# Designing a minibinder for an alpha 1,4-glycosyltransferase

The binder covers a patch of helices, strands and loops on an alpha 1,4-glycosyltransferase from Bacteroidota, where aromatic side chains lie among polar and charged ones.

Target sequence: MNNNSIIQFLWVGNEISRMEKLCLRSFMKNSHIVHLYSYEYIDDIPEGVILMDASEIIPASKIFKYKNSDSYAGFANLFRYKLLLEKGGFWSDLDIICLKPLLVDEKYVFASERLHNNNVQVNNCFIGVPKNSEIMRYCYTSALKKKSEDLHWGETGPKLLTEAVIKFGLDEYVVDPDVICPIDFWNCQYFVSKSLKEVINEDSYTIHLWNEMWRRNSMDKFIEYSHNCLYEELQNMYPV

Starting binder: MSELDPEELAGLSDEERAEFMKKFFAQTYKQAGFKDKDGNPRELSESDFDGFDVDSFSSDSFDELDDWLRKKL

A model of the two together, with the target as the first chain:
């Protein structure tokens, strides 16, 4: 992957927080071109972001939330698989902070996360694939089926992608958790309590902030925290 | 509080890992709050997670845990 690789994002809604803005700025500061897919006008988008019409991938009438969740995560899973099937390239969630240019010269790249039982699971927060790949076709059609069954949004995320990576023999393209998801999801408090140097080493290309864990811990991504915590250090590294 | 780096976690027994996960769940639901199947607030403790299979739990498993709790409670 070269320094000018296009990174593709989705936002559903009209307002983004400091977290999403930080994500977008961090990729651009690291020489990436940023395409943000949206259905409506979004206030205060960082300069340089290229806005894309999300309705050209999936019509707005198809947006959904799962009935047991007030979240678009299931829709975002479906969207990323269709986007990557049609366009190929790179997908990122809006809670990924880019620390250095992603210089991966591979057809595929998949993130992973540590689990508490010392295993590793593929995470769909960052995906690189060629256009019209069989793996994205599988993920998209599978996610459509699960959506129609009205199941949990988690069934179309990391678990589905892990199954697909194994099915298509793409395990070698899964990068170590330290590369993309260096902080484990159960350590979400680190973002507002620890400094960057305490928890991140030179192996990391990105930091996954785990936005869902912020929500579940009532950590407000809109507010300012202590200037010496990791979240605020990142904000200062990638200023407006 | 429920903070463990990978080396610390790797040094735990299976029982200790399960105990860590129950503490982590209890803290998470305490911070966010929990509503049962009828929408009523419920206060949870570590023992409310007894019987949940923690071995397969991942970052995207909280909706499953929500549903499991609502069925149990």
């Amino acid at each position: 992957m070269n320094n000018n690789s296009i990174i593709q994002f989705l936002w559903v809604g009209n307002e983004i927080s400091r977290m999403e803005k930080l994500c977008l700025r961090s990729f651009m500061k690291n020489s990436h071109i940023v395409h943000l897919y949206s259905y409506e006008y979004i206030d205060d988008i960082p300069e340089g972001v290229i806005l894309m019409d999300a309705s050209e991938i999936i019509p707005a009438s198809k947006i959904f939330k799962y009935k047991n969740s007030d979240s678009y995560a299931g829709f975002a899973n479906l969207f990323r698989y269709k986007l990557l099937l049609e366009k190929g390239g790179f997908w990122s969630d809006l809670d990924i902070i880019c620390l250095k240019p992603l210089l991966v010269d591979e057809k595929y790249v998949f993130a992973s996360e540590r689990l508490h039982n010392n295993n590793v699971q593929v995470n769909n927060c960052f995906i690189g694939v060629p256009k019209n790949s069989e793996i994205m076709r599988y993920c998209y059609t599978s996610a459509l089926k699960k959506k129609s069954e009205d199941l949990h949004w988690g069934e179309t995320g990391p678990k589905l992608l892990t199954e697909a990576v194994i099915k298509f023999g793409l395990d070698e393209y899964v990068v170590d958790p330290d590369v993309i998801c260096p902080i484990d999801f159960w350590n979400c408090q680190y973002f507002v309590s620890k400094s960057l140097k305490e928890v991140i080493n030179e192996d990391s290309y990105t930091i996954h902030l785990w936005n869902e864990m912020w929500r579940r811990n009532s950590m407000d991504k809109f507010i300012e925290y202590s200037h010496n915590c990791l979240y605020e250090e990142l904000q200062n590294m990638y200023p407006v | 509080m429920s903070e463990l780096d990978p080396e610390e976690l790797a040094g735990l027994s299976d029982e200790e890992r399960a105990e860590f996960m129950k503490k982590f769940f209890a803290q998470t639901y305490k911070q966010a709050g929990f509503k049962d199947k009828d929408g009523n607030p419920r206060e949870l403790s570590e023992s409310d997670f007894d019987g949940f299979d923690v071995d397969s739990f991942s970052s995207d498993s909280f909706d499953e845990l929500d549903d499991w709790l609502r069925k149990k409670l």

Every structure and change in binding described here comes from computation rather than experiment. The binder has 73 residues, and residues numbered above that belong to the target. Lower numbers refer to the binder unless stated otherwise.

## Round 1

What do Q31I, S59G and F62N do to the starting design? Q31 touches N217 and S218, loop residue S59 hydrogen-bonds to E113 beside F185 and W210, and F62 rests on M213 and R216.

The modelled interface deteriorates sharply, and the binder cannot be placed reliably. Losing both a hydroxyl and an aromatic ring may remove important anchors.

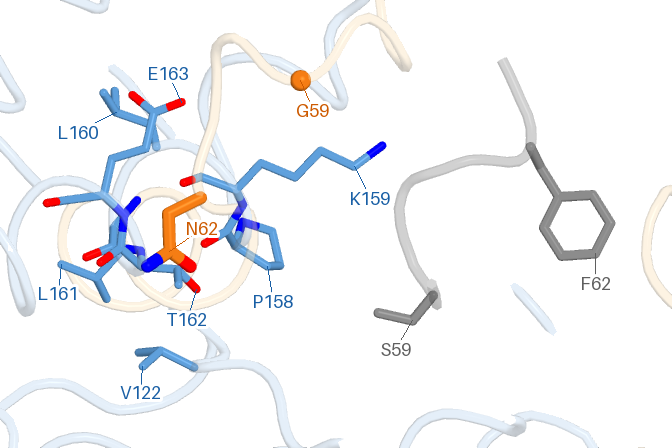
S59G and F62N overlaid on the earlier pose near target P158 and K159, with old side chains gray, new ones orange and target residues blue. Each close-up shows one of several predicted models, with close polar atoms joined by dashes; the discussion ignores those that don't recur across predictions.

## Round 2

How do L9H, D55T and S61Q fare? L9 in helix 1 lies against H116 and W186, the D55 backbone bonds to N117, and S61 hydrogen-bonds to K159.

This variant is inferior to the start by the score. H9 adds hydrogen bonds to H116 and N118, and T55 holds N117, but Q61 finds no steady partner. Losing the K159 bond, plus backbone bonds at L4 and S59, may outweigh the gains.

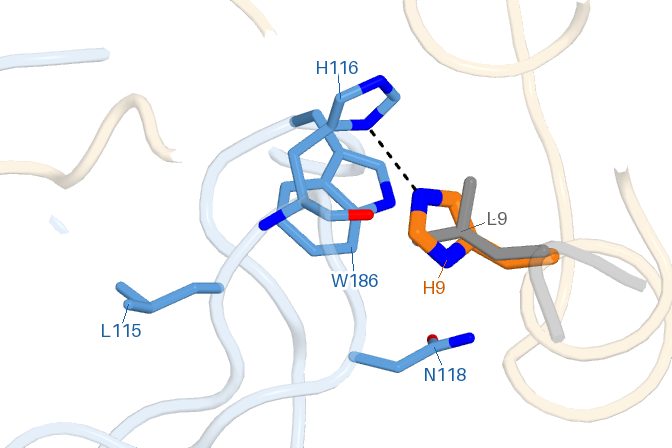
L9H beside target H116, N118 and W186.

## Round 3

What follows from D55E, S56A and D63Y? In the loop, D55 bonds to N117 and S56 grazes K159, while D63 in helix 3 forms a salt bridge with R216.

The result is expected to be a much weaker binder. Y63 lies against W153, E212, M213 and R216, E55 loses its hold, and A56 makes only faint contact. The bulky tyrosine may drive the accompanying shift in pose, which separates F20 from W186 and F24 from F185.

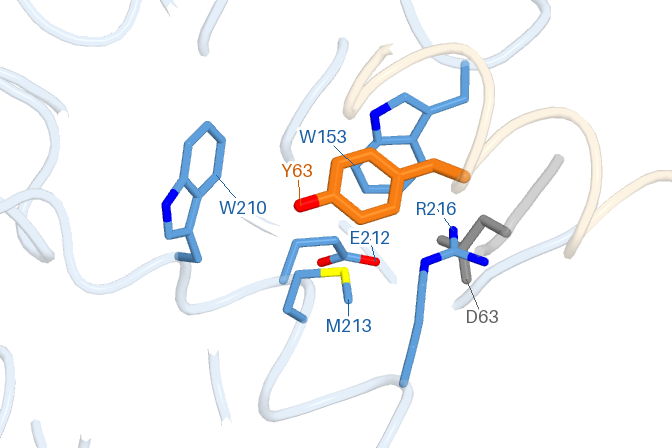
D63Y near target W153, M213 and R216, with the old binder overlaid on the new pose.

## Round 4

Does the surface suit R17Y, D60H and F62Y? R17 in helix 2 skims H116 through N118, D60 sits against G154 and P158, and F62 meets M213 and R216.

By the model, this variant is far less likely to bind. Y17 reaches H116 and Y62 keeps both partners, but H60 retains only P158. The pose shifts, and backbone bonds to S218 and H116 disappear. Histidine may fit poorly beside G154, though its effect is not isolated.

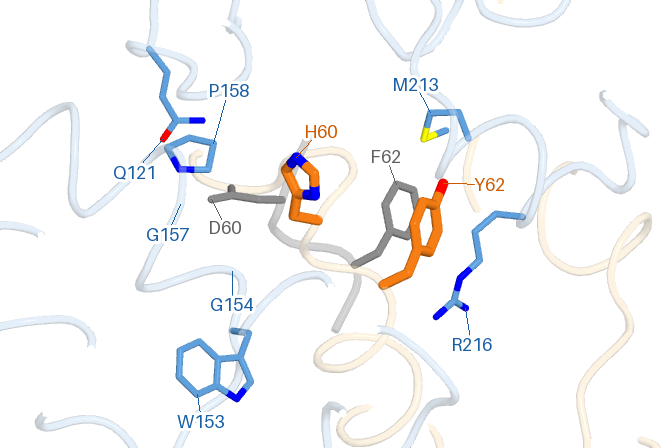
D60H and F62Y among target G154, P158, M213 and R216.

## Round 5

What about L9W, M21Y and D63V? L9 and M21 both touch H116, L9 also meets W186, and D63 pairs with R216.

The design is far inferior by the score. Y21 stays on H116, W9 keeps only W186, and V63 exchanges the salt bridge for contact with W153. The missing charge and a looser hold on H116 could both contribute.

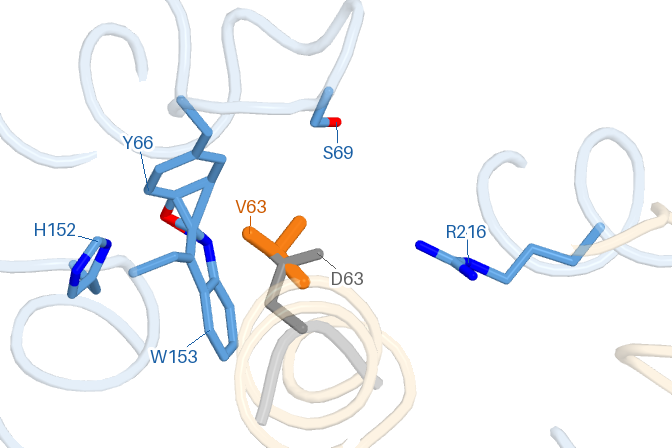
D63V near target H152, W153 and R216.

## Round 6

How does the interface respond to A10L, T28Y and D66E? A10 brushes N118, while T28 in helix 2 leans on R216 and D66 forms a salt bridge with it.

The modelled interface deteriorates greatly. L10 reaches N118, Y28 bonds to the R216 backbone and E66 keeps the bridge, yet F24 leaves F185 and M213. The larger residue at 28 may pry that neighbouring ring away.

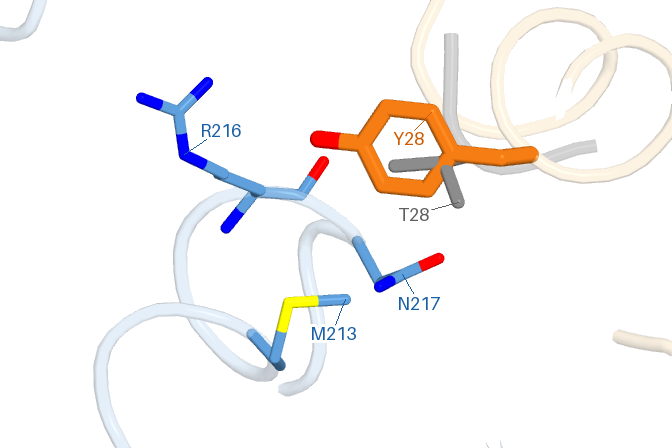
T28Y beside target M213, R216 and N217.

## Round 7

What does M1Q do alone? The N-terminal methionine has no steady contact with the target.

The score is essentially unchanged, so the start remains the running best. Q1 only grazes Q189, probably too lightly to matter.

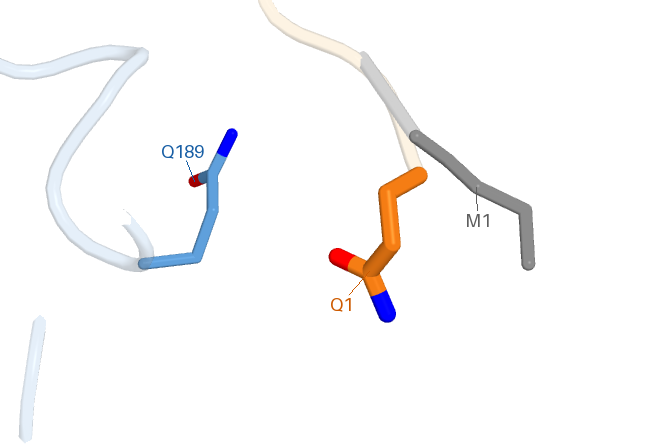
M1Q near target Q189.

## Round 8

What if M1Q comes with E3T and Y29F? M1 has no steady partner, E3 rests on Y190, and Y29 in helix 2 scarcely reaches R216.

The modelled interface improves, and all three substitutions enter the running best. Q1 now lies against Q189, T3 keeps Y190, F29 remains marginal, and F62 gains contact with F185. Since M1Q alone is neutral, the benefit probably involves E3T or Y29F.

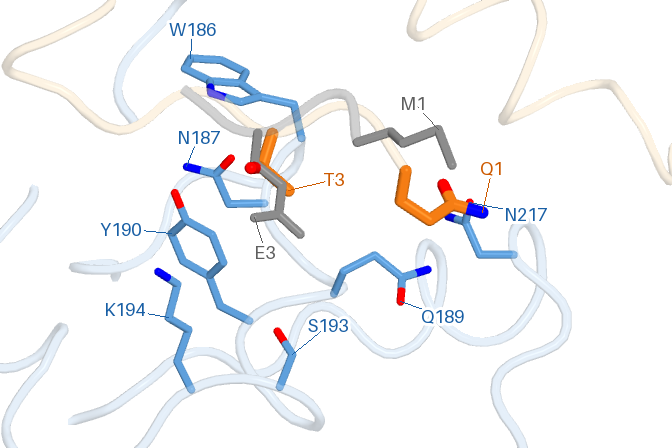
E3T and M1Q near target N187, Q189 and Y190.

## Round 9

How does F62W change things? In the running best, this helix 3 phenylalanine touches F185, M213 and R216.

The variant is expected to be a stronger binder and becomes the running best. W62 contacts M213 and R216 but not F185, and the Q1 backbone gains a bond to Q189. The broader indole ring plausibly covers the methionine and arginine side chains better.

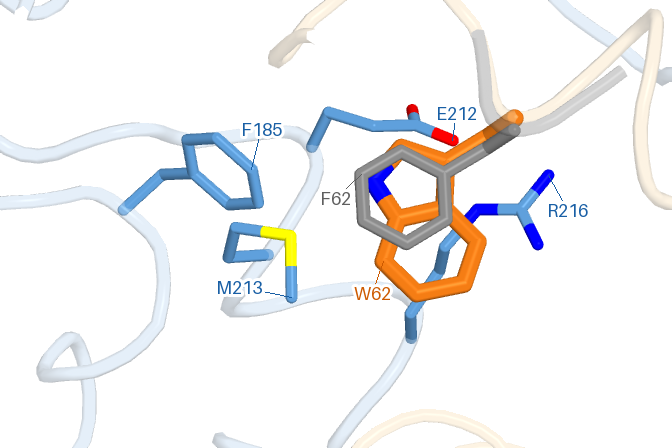
F62W among target F185, E212, M213 and R216.

## Round 10

Where do Q31F, S59N and D63N lead? Q31 contacts N217 and S218, S59 bonds to E113 beside F185 and W210, and D63 now rests on the target's Y66.

Binding is far less likely by the model, which finds no dependable placement. With round 1, this suggests that position 59 needs serine's small size and hydroxyl, although both rounds also put a hydrophobic residue at 31.

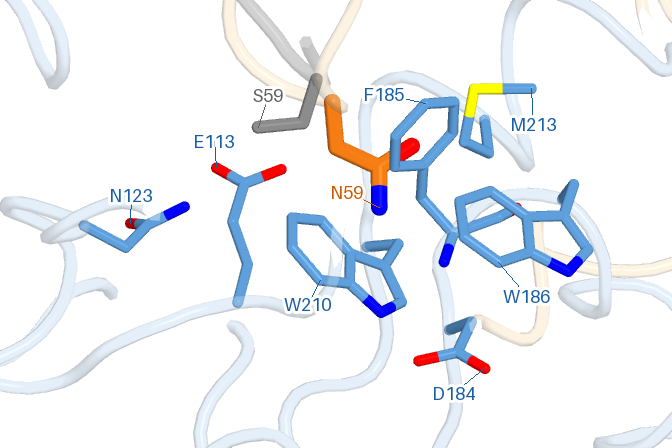
S59N overlaid on the earlier pose near target E113, F185 and W210.

## Round 11

What comes of R17Q, D60M and D63T? R17 lightly touches H116 through N118, D60 meets P158, and D63 lies against the target's Y66.

By the score, this design is far inferior to the running best. Its position is too uncertain for contacts to explain why. Removing two negative charges from a face that meets K159 and R216 is one possible cause.

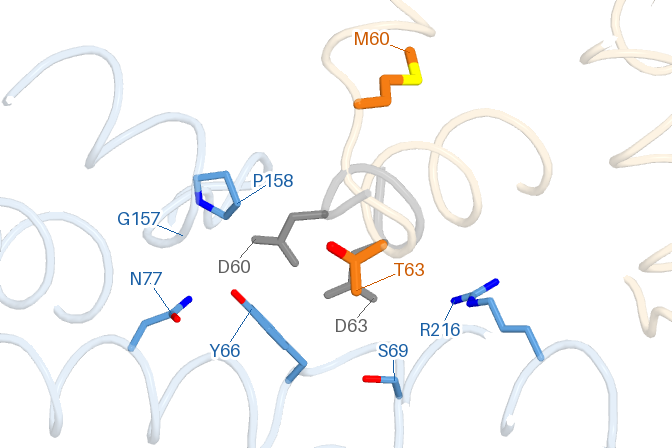
D60M and D63T overlaid on the earlier pose near target Y66, P158 and R216.

## Round 12

What is the effect of L4K, Q31N and D66E? The L4 backbone bonds to W186 and N187, Q31 contacts N217 and S218, and D66 pairs with R216.

Predicted binding stays about level, and none is kept. K4 preserves the backbone bonds and E66 the salt bridge, which may explain the tolerance. N31 adds a hydrogen bond to N217, while Q1 loses Q189.

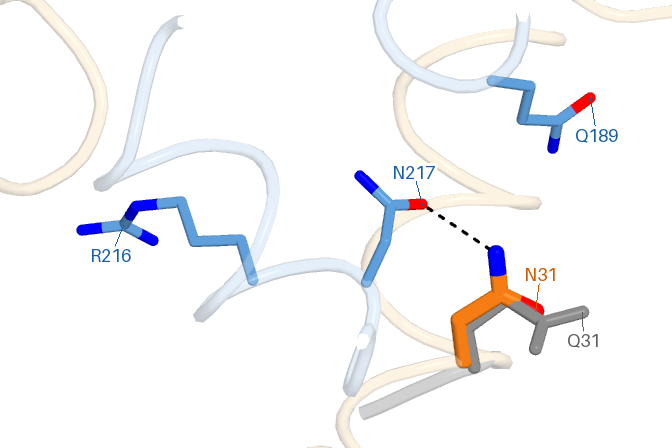
Q31N near target Q189, R216 and N217.

## Round 13

Does R17K matter? The arginine makes only glancing contact with H116, N117 and N118.

The variant is about as likely to bind, by the model, and the running best stands. K17 settles against H116, and Q1 loses its backbone bond to Q189. Exchanging one flexible positive side chain for another probably changes little here.

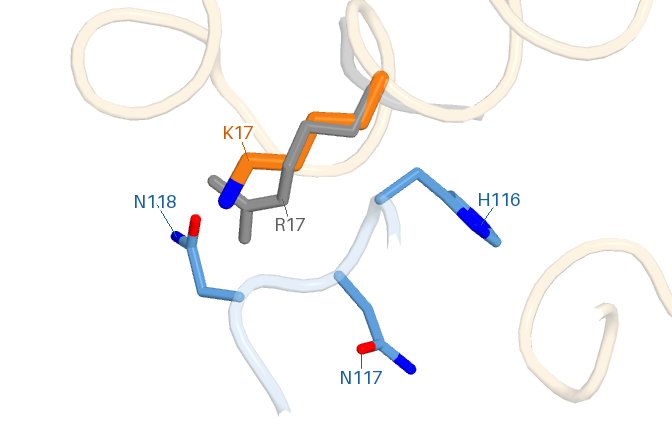
R17K beside target H116, N117 and N118.

## Round 14

What happens with Q1M, T3E and Q31N? Q1 holds Q189, T3 touches N187, Q189 and Y190, and Q31 meets N217 and S218.

This design is expected to be a weaker binder and is dropped. E3 keeps Y190 and gains a salt bridge with K194, but M1 comes loose, N31 only skims S218, and the D66 bridge to R216 disappears. Changes at 1 and 31 appear in neutral rounds, so T3E is the likeliest cause.

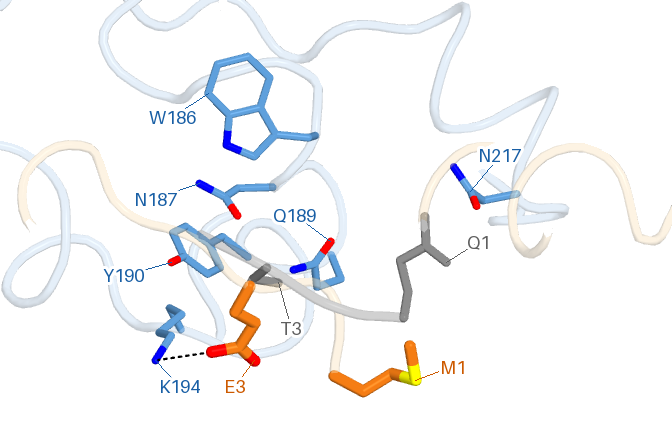
T3E and Q1M near target Q189, Y190 and K194.

## Round 15

How do R17Y, F20W and Q31N work together in helix 2? R17 skims H116 through N118, F20 rests on W186, and Q31 contacts N217 and S218.

The variant is superior by the score and becomes the running best. Y17 lies against H116, W20 against W186, and N31 adds a hydrogen bond to N217. L12 and D14 pick up contacts with the H116–N117 segment as M21, V54 and D55 lose theirs. Broader aromatic contact may help, but no substitution is isolated, and R17Y and Q31N also appear in inferior designs.

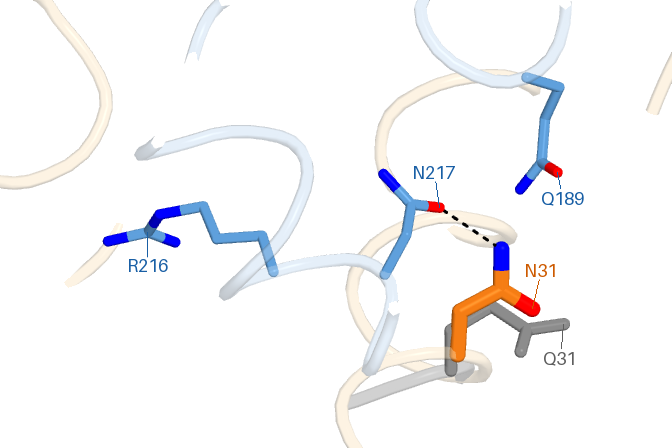
Q31N with target Q189, R216 and N217.

## What this target wants

The best design overall comes from round 15 and carries M1Q, E3T, R17Y, F20W, Y29F, Q31N and F62W. It is far superior to the start by the score, and its interface is predicted with confidence.

Final binder: QSTLDPEELAGLSDEEYAEWMKKFFAQTFKNAGFKDKDGNPRELSESDFDGFDVDSFSSDSWDELDDWLRKKL

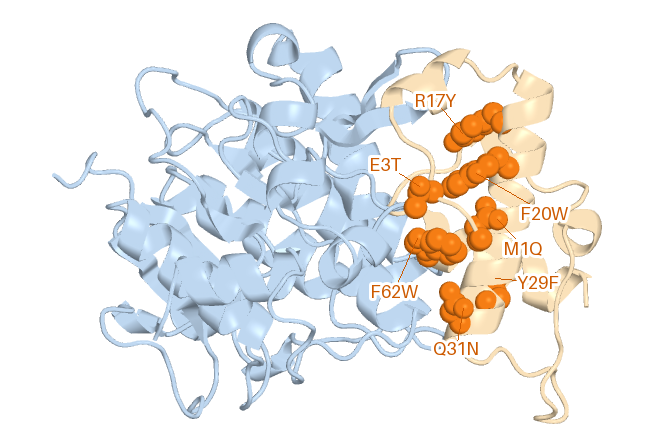
The final complex, with the target pale blue, the binder pale orange and side chains that differ from the start as orange spheres.

The predictions favor a nonpolar centre, with binder L9, W20, F24 and F57 covering target F185 and W186. Tryptophan at 62, against M213 and R216, is the only substitution that helps when tested alone.

Around that centre, they favor compact polar residues: threonine at 3 by Y190, serine at 59 for E113, serine at 61 for K159, and an amide at 31 by N217. They also favor an acid at 66 for R216, and aspartates at 60 and 63. Position 17 accepts arginine, lysine or, in the final combination, tyrosine.

The predictions argue against replacing S59, D60 or D63, placing a hydrophobic residue at 31, or adding bulk at 28, although each warning rests on combined substitutions. They give little reward for new contacts that come at the cost of the aromatic packing on F185 and W186.